The target was small ribosomal subunit protein bS20 from Chloroflexota.

Target sequence: MPSIRSARVSNRRMLRNRSIRRSIRTYRTNAQRAFETGSLDESRTAASLVTRVLDKAARKGVIHPNKAARLKSRIAKKLNSIVS

Starting nanobody, numbered sequentially along the chain: QVQLQESGGGLVQAGGSLRLSCAASGNITSNMVWGWYRQAPGKERELVAGINGGGRANYADSVKGRFTISRDNAKNTVYLQMNSLKPEDTAVYYCAVRRVPRDPDGPIVRYWGQGTQVTVSS

Co-folded model of the target and the binder:
Amino acid sequence: MPSIRSARVSNRRMLRNRSIRRSIRTYRTNAQRAFETGSLDESRTAASLVTRVLDKAARKGVIHPNKAARLKSRIAKKLNSIVS
Amino acid sequence: QVQLQESGGGLVQAGGSLRLSCAASGNITSNMVWGWYRQAPGKERELVAGINGGGRANYADSVKGRFTISRDNAKNTVYLQMNSLKPEDTAVYYCAVRRVPRDPDGPIVRYWGQGTQVTVSS
């Protein structure tokens, strides 16, 4: 059986990972809404925030680096479809 | 499918005005955003002005206070009123419409016009 200390560490890691995944979902949704406003400034800011949270999630092992790269590419393509 | 046709371009002296029109064929829904883009020789195409389904307009810094985007939903048409024109405004102007789904996994789909030339002489 895992030690009480090992179980506490596993639980804290699971709660942190859930928080990071919720943040990804929130930032991606916010970026999609920004792209609808037509504002370049809002769109660029929202896309940057998504990129930052994806990089954090990859560093923490919450998502695979390949998934982070794919999602960042998709956000960049959406932003480019607005600016040019 | 949406098809767009720009009109109203031409040659104008600096300080003058032009009004561009873009008529759409097909259904323009509330989740669609109109945009005017321009591409000067040797430069990348850039967004100049946009207007969303709720009527919120946005402008590039280079044209704020001089250009006004508006739309007429009954005619399925958007306009770009360009005042105080400068030689730097010389470009081909493109109308575009984009649909932005609420689902962040959904792609943005864009439709383009053919473009209209605006030339501003000094």

All structures and effects described here come from a structural model and remain unverified by experiment.

Once Arg102→Gln and Arg110→Asn were introduced into CDR3 of the starting design, the nanobody became a weaker binder in the prediction. Gln102 removed a positive charge that had lain near the target's Arg33, which in principle relieves repulsion. However, Arg110 had rested against the target's Ser81 and hydrogen-bonded to its backbone, whereas the shorter Asn only grazed it. Lost reach may have outweighed any electrostatic relief, though the substitutions were not tested separately. The starting design remained the baseline.

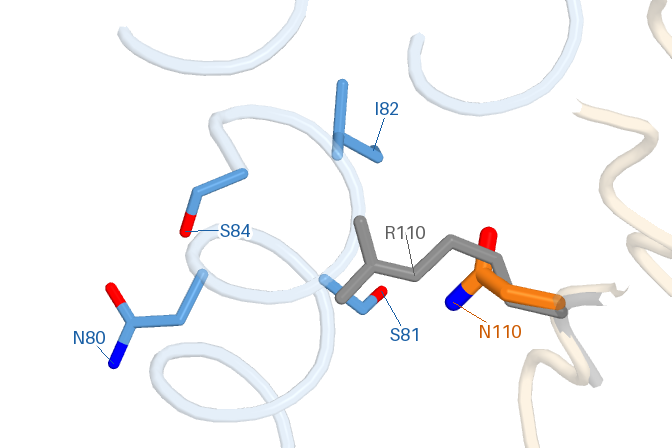
Arg110→Asn beside the target's Ser81, Ile82 and Ser84, with the old side chain in gray, the new one in orange and target residues in blue. In every panel, a dashed line is a polar contact in that particular model; a bond that most other predictions lack is treated as absent in the text.

Through Asn52→Trp in CDR2 and Arg110→Ile in CDR3 the binder was next modified, and its predicted affinity fell sharply. The complex could not be modelled reliably. Asn52 had only brushed the target's Glu36 and Thr37, and Trp may have been too bulky there, while an Ile side chain could not supply Arg110's hydrogen bond to the target's Ser81. Neither substitution was kept.

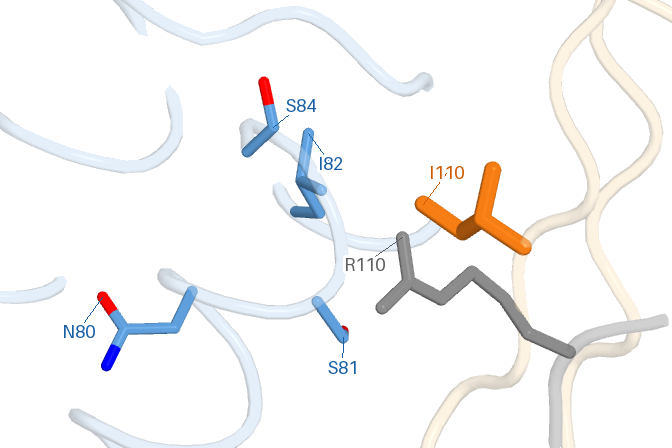
Arg110→Ile near the target's Asn80, Ser81, Ile82 and Ser84.

For Pro104→Tyr in CDR3, the takeaway was that modelled binding deteriorated. Pro104 had lain against the target's Arg28, its backbone accepting hydrogen bonds from Arg28 and Lys78. Tyr touched the target's Arg28 and Arg74 but lost those bonds, and the binder's Val100 slipped away from the target's Gln32 and Glu36. The large ring appeared to have unseated the loop, and Pro was retained.

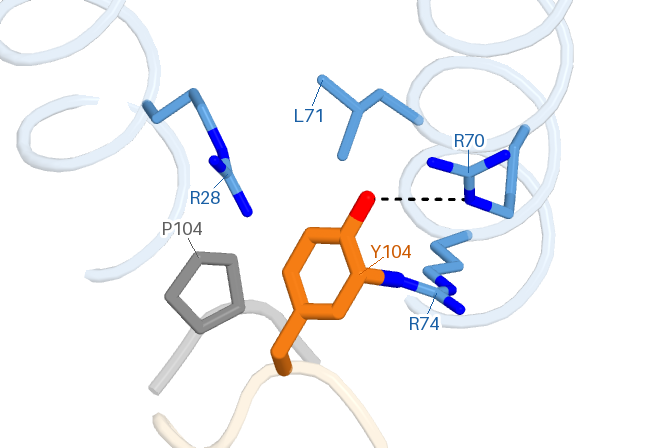
Pro104→Tyr with the target's Arg28, Arg70, Leu71 and Arg74, the old binder superimposed on the new pose.

Computed binding of the target after Val100→Gln, also in CDR3, deteriorated greatly. Val100 had nestled against the target's Gln32, Phe35 and Glu36, and with Gln no dependable binding arrangement emerged. A compact nonpolar side chain probably suited the Phe ring and its neighbors better than a longer amide, which is costly to strip of water. The baseline was unchanged.

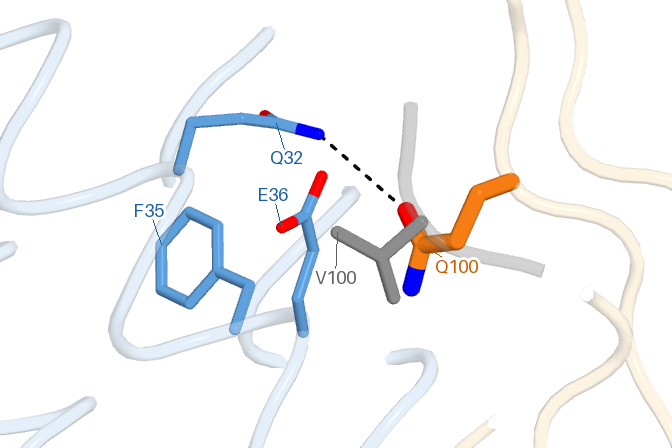
Val100→Gln beside the target's Gln32, Phe35 and Glu36.

The variant with Asn52→Leu in CDR2 and Arg102→Trp in CDR3 showed greatly reduced predicted binding. The model could not place it on the target with confidence. Leu removed a polar group near the target's Glu36 and Thr37, and Trp exchanged the charge near its Arg33 for a large ring. Neither original residue had made a strong contact, so the old interface did not explain the size of the loss. Both substitutions were dropped.

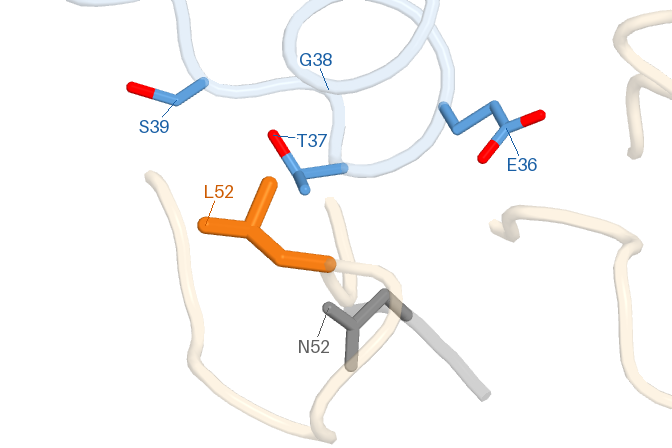
Asn52→Leu beside the target's Glu36, Thr37, Gly38 and Ser39.

With Asn52→Thr and Arg110→Gln in place, the nanobody was predicted to bind more weakly. Thr52 settled against the target's Thr37, but Gln110 lost the hydrogen bond to the target's Ser81 and scarcely reached that residue. The binder's Val33 and Tyr37 also lost contact with the target's Glu36 and Ser84, respectively. As with Asn, a neutral amide seemed a poor replacement for Arg110, although Thr52 may have contributed. The design was set aside.

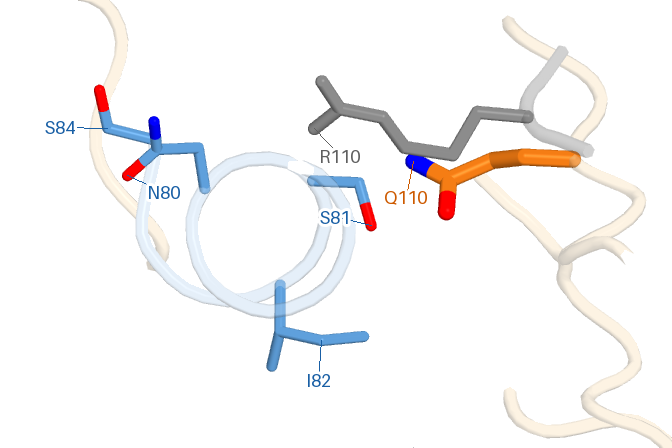
Arg110→Gln near the target's Asn80, Ser81, Ile82 and Ser84.

The binder was then altered through Arg98→Tyr in CDR3, and its computed affinity rose. Like Arg, Tyr hydrogen-bonded to the backbone of the target's Phe35 and lay against Ile82. Nearby, the binder's Pro104 gained contact with the target's Gln32, while Gly106 lost its bond to that residue. These small shifts did not clearly account for the gain, but a rigid, uncharged ring plausibly suited the nonpolar surroundings better while still donating a hydrogen bond. This design became the baseline.

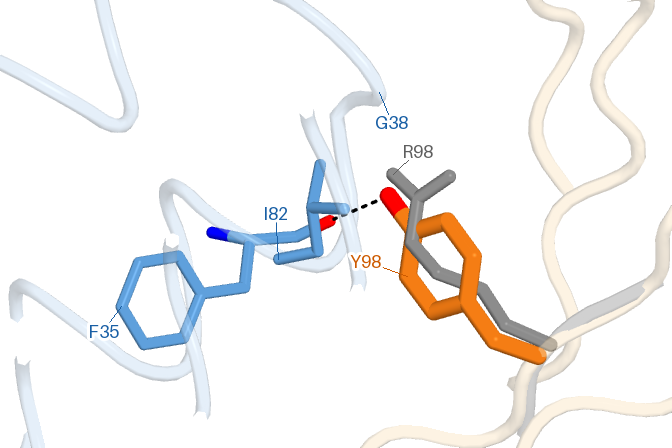
Arg98→Tyr among the target's Phe35, Gly38 and Ile82.

The verdict on Arg56→Ser in CDR2 together with Pro104→Asp in CDR3 was a steep decline in predicted binding. No reliable complex was obtained. Ser could not reproduce Arg56's salt bridge to the target's Glu42. Asp might have complemented the basic residues near position 104, but it gave up the proline ring that had rested on the target's Arg28 and Gln32. Either change could have been responsible, and the Tyr98 baseline stood.

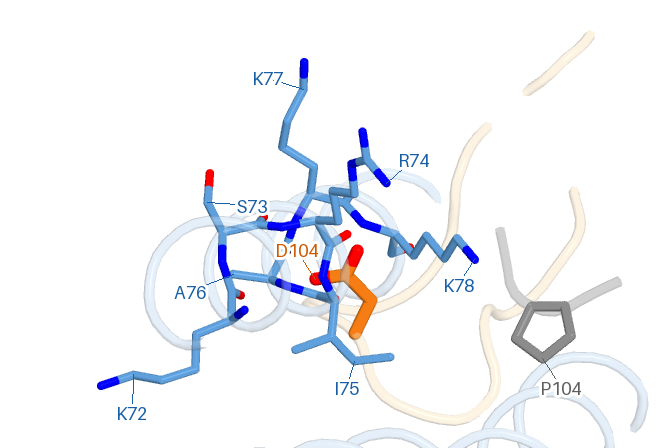
Pro104→Asp with target residues Lys72 through Lys78, the variant superimposed on the earlier design's pose.

Modelled binding after Arg110→Lys improved. In the baseline, Arg110 had hydrogen-bonded to the backbone of the target's Ser81 and Ser84, and Lys kept the bond and close contact with Ser81 alone. The binder's Arg45 also lost its bond to the target's Ser84, so the contacts did not explain the improvement. Unlike Asn, Ile and Gln, however, Lys preserved a long, positively charged side chain, which may suit the exposed carbonyl oxygens at the end of a helix. Lys110 joined Tyr98 in the baseline.

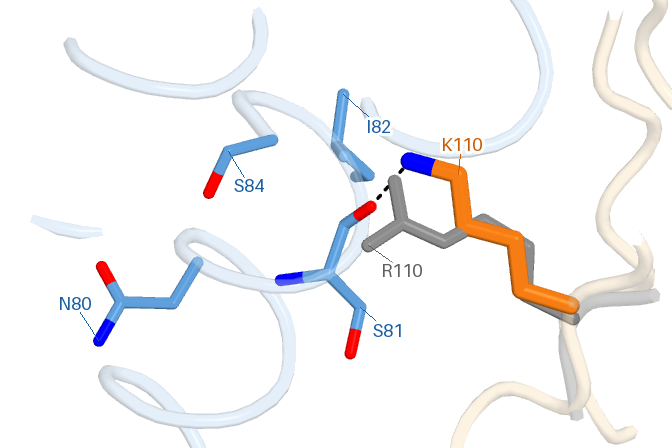
Arg110→Lys near the target's Asn80, Ser81, Ile82 and Ser84.

The variant carrying Asn52→Tyr and Arg56→His in CDR2 showed much weaker binding in the model. By this stage Asn52 hydrogen-bonded to the backbone of the target's Glu36, while Arg56 lay along Thr37 and paired with Glu42. Tyr52 touched Thr37 but lacked the hydrogen bond, and His56, shorter and mostly neutral, made no lasting contact. The missing salt bridge was a plausible cause, though the ring at position 52 may have shared the blame. Neither substitution was carried forward.

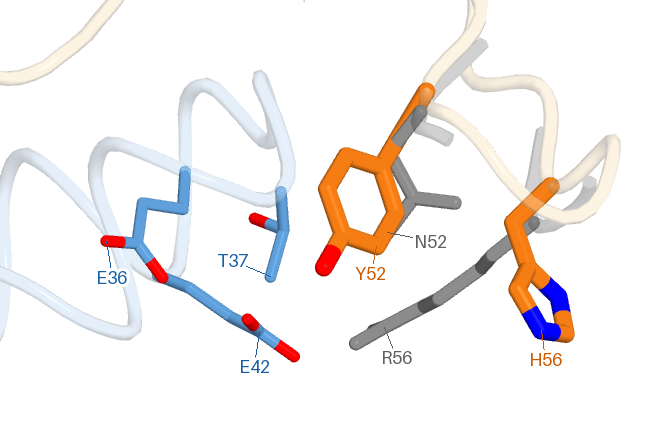
Asn52→Tyr and Arg56→His beside the target's Glu36, Thr37 and Glu42.

Once Pro101→Ser was introduced into CDR3, the nanobody was predicted to be neither a tighter nor a weaker binder. Both residues hydrogen-bonded to the target's Gln32 through their own backbone, which probably made the side chain of little consequence. Elsewhere, the binder's Leu47 gained a backbone bond to the target's Val83, while Asn52 lost its bond to the target's Glu36. The baseline kept Pro101.

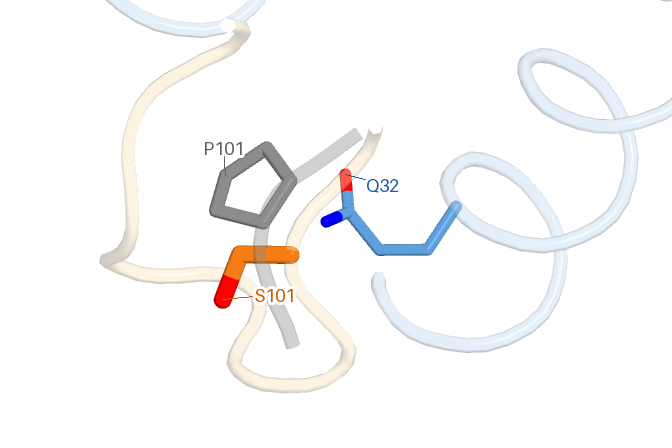
Pro101→Ser beside the target's Gln32.

Val33→Tyr in CDR1 and Asp105→Trp in CDR3 modified the binder next, and its expected affinity fell steeply. The model found no trustworthy docked structure. Val33 had fitted against the target's Glu36, where Tyr may have been too large. Asp105 had formed salt bridges with the target's Arg28 and Arg74, which neutral Trp could not replace. The individual costs were unresolved, and the pair was discarded.

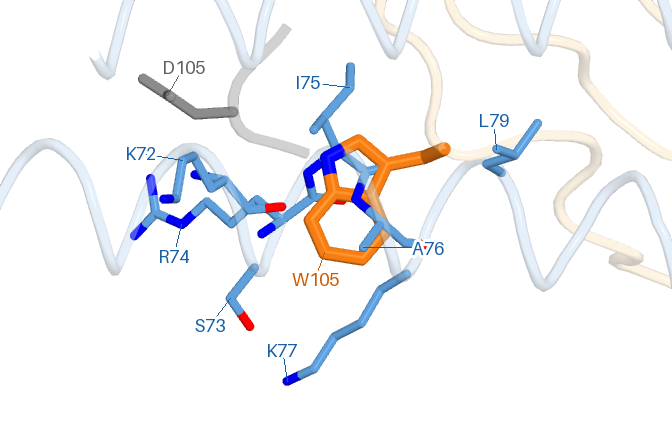
Asp105→Trp with the target's Lys72 through Lys77 and Leu79, the variant superimposed on the earlier design's pose.

For Ile108→Leu in CDR3, the upshot was that predicted binding held steady. Ile108 had lain against the target's Lys78, Ser81 and Ile82, and Leu kept the contacts with Lys78 and Ile82. Nonpolar bulk beside Ile82 and the lysine's hydrocarbon stem apparently mattered more than the exact branching. Ile108 stayed in the baseline.

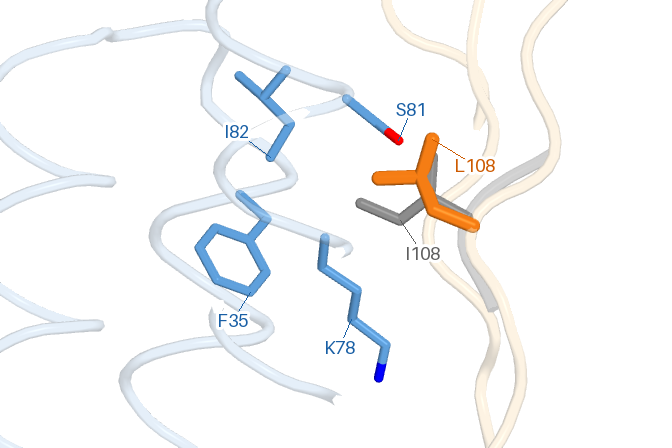
Ile108→Leu among the target's Phe35, Lys78, Ser81 and Ile82.

Predicted binding of the target after Val33→Ser in CDR1 deteriorated severely. Val33's contact with the target's Glu36 had looked modest, yet with the smaller, polar Ser the binder could no longer be positioned with confidence. Val may have provided a snug nonpolar fit or supported the neighboring loops, although that contact alone hardly explained so large an effect. Val33 was retained.

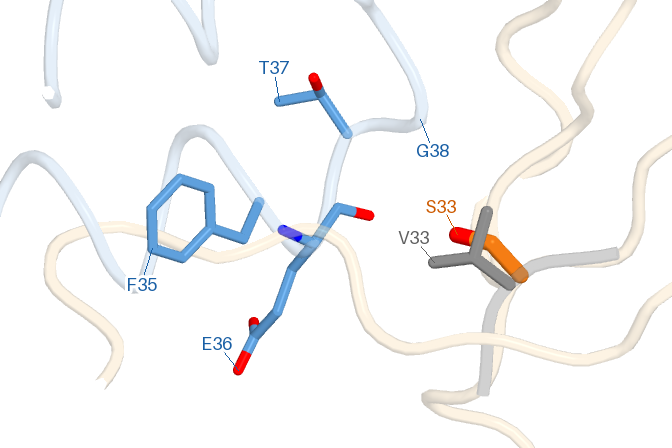
Val33→Ser with the target's Phe35, Glu36, Thr37 and Gly38, the variant superimposed on the earlier design's pose.

The Asn52→Asp variant showed essentially unchanged computed binding. Asp stayed against the target's Thr37 but lost the hydrogen bond to the Glu36 backbone, while the binder's Leu47 gained contact with the target's Val83. That bond therefore seemed dispensable. Since designs with Trp, Leu, Thr or Tyr here had fared worse, Asn-like shape may have mattered, but each of those had carried a second substitution. The baseline kept Asn52.

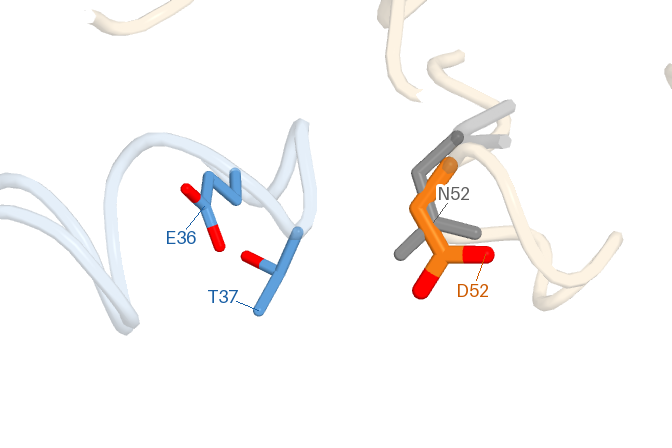
Asn52→Asp beside the target's Glu36 and Thr37.

With Pro101→Val introduced, the nanobody bound neither more tightly nor more weakly in the model. The backbone hydrogen bond to the target's Gln32 persisted, as it had with Ser. Tolerance of both a polar and a branched nonpolar residue suggested that the proline ring was not essential to the loop's shape. The baseline was left as it was.

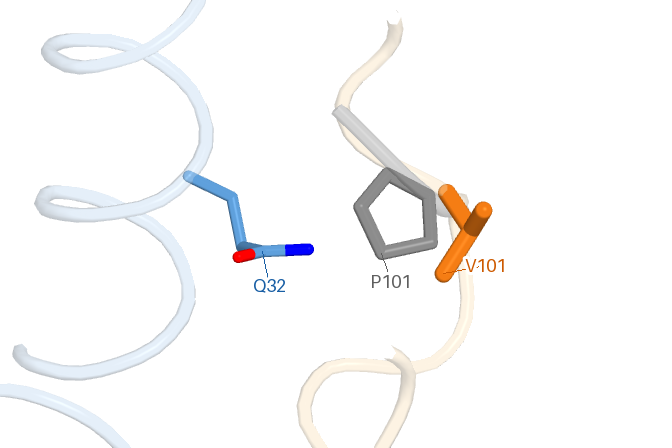
Pro101→Val beside the target's Gln32.

Through Gly50→Ala in CDR2 and Pro104→Leu in CDR3 the binder was modified again, and its predicted affinity rose. Gly50 had hardly reached the target's Gly38, whereas Ala's methyl group sat against it. Leu104 kept contact with the target's Arg28 and Gln32, extended onto Phe35 and Lys78, and preserved the backbone bond to Lys78. The binder's Asp103 took over the backbone bond to the target's Arg28, although Asp105 lost its salt bridge there and Pro101 its bond to Gln32.

Leu seemed to fill a nonpolar patch that Tyr had not engaged, but neither substitution could be credited alone. Both entered the baseline.

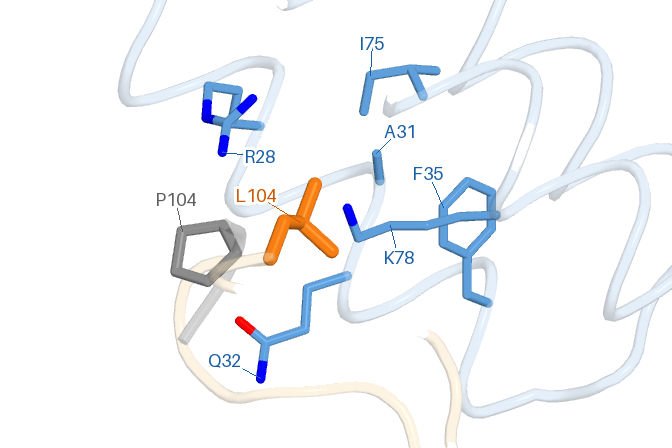
Pro104→Leu among the target's Arg28, Ala31, Gln32, Phe35, Ile75 and Lys78.

For Ile108→Asn, the result was a large deterioration in modelled binding. Asn hydrogen-bonded to the target's Lys78 but surrendered Ile's close fit against Lys78, Ser81 and Ile82, and the binder's Leu47 came away from the target's Val83. Given that Leu had been tolerated, this position probably needed hydrophobic surface for which a new polar bond could not compensate. The substitution was not adopted.

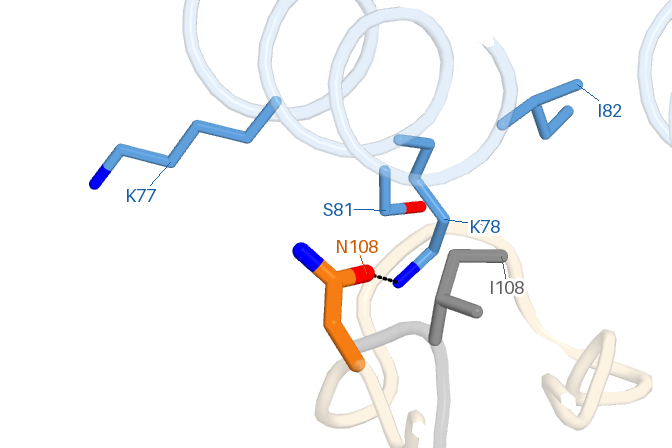
Ile108→Asn beside the target's Lys77, Lys78, Ser81 and Ile82.

The best design overall combined Gly50→Ala, Arg98→Tyr, Pro104→Leu and Arg110→Lys. It was predicted to bind far better than the starting nanobody, and its interface was modelled with confidence.

Its sequence: QVQLQESGGGLVQAGGSLRLSCAASGNITSNMVWGWYRQAPGKERELVAAINGGGRANYADSVKGRFTISRDNAKNTVYLQMNSLKPEDTAVYYCAVYRVPRDLDGPIVKYWGQGTQVTVSS

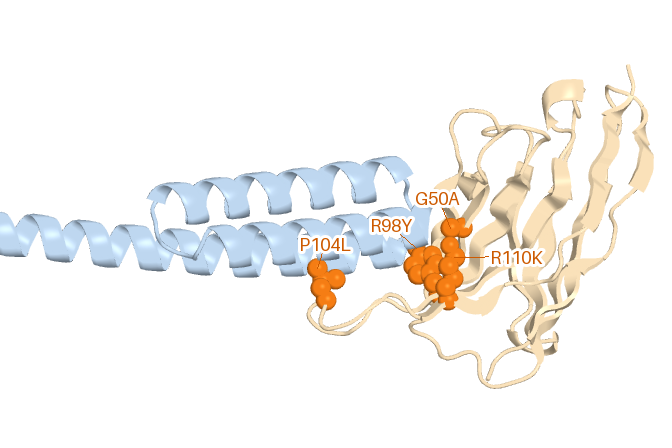
The whole final complex, with the target in pale blue, the binder in pale orange and the side chains that differ from the start as orange spheres.

The predictions favored a binder that covered the target's Phe35, Ile82 and the stem of Lys78 with well-fitted nonpolar groups. In CDR3 this meant Val at 100, Ile or Leu at 108, and Tyr at 98, whose hydroxyl could also bond to the target's backbone. Leu at 104 was favored in combination with Ala at 50, which met the target's Gly38. Val33 of CDR1 rested on the target's Glu36, while framework Tyr37 and Leu47 held the target's C-terminal end.

Around this core, the model favored a long positive side chain at binder position 110, preferably Lys, directed at the backbone of the target's Ser81. It also supported keeping Arg56 opposite the target's Glu42, though that evidence came only from paired substitutions. Position 52 accepted Asn or Asp, and position 101 accepted Pro, Ser or Val. The changes most clearly disfavored were polar replacements at binder positions 33, 100 and 108, and Tyr at 104. Bulky residues at 52 and neutral ones at 110 also appeared only in designs predicted to bind more weakly.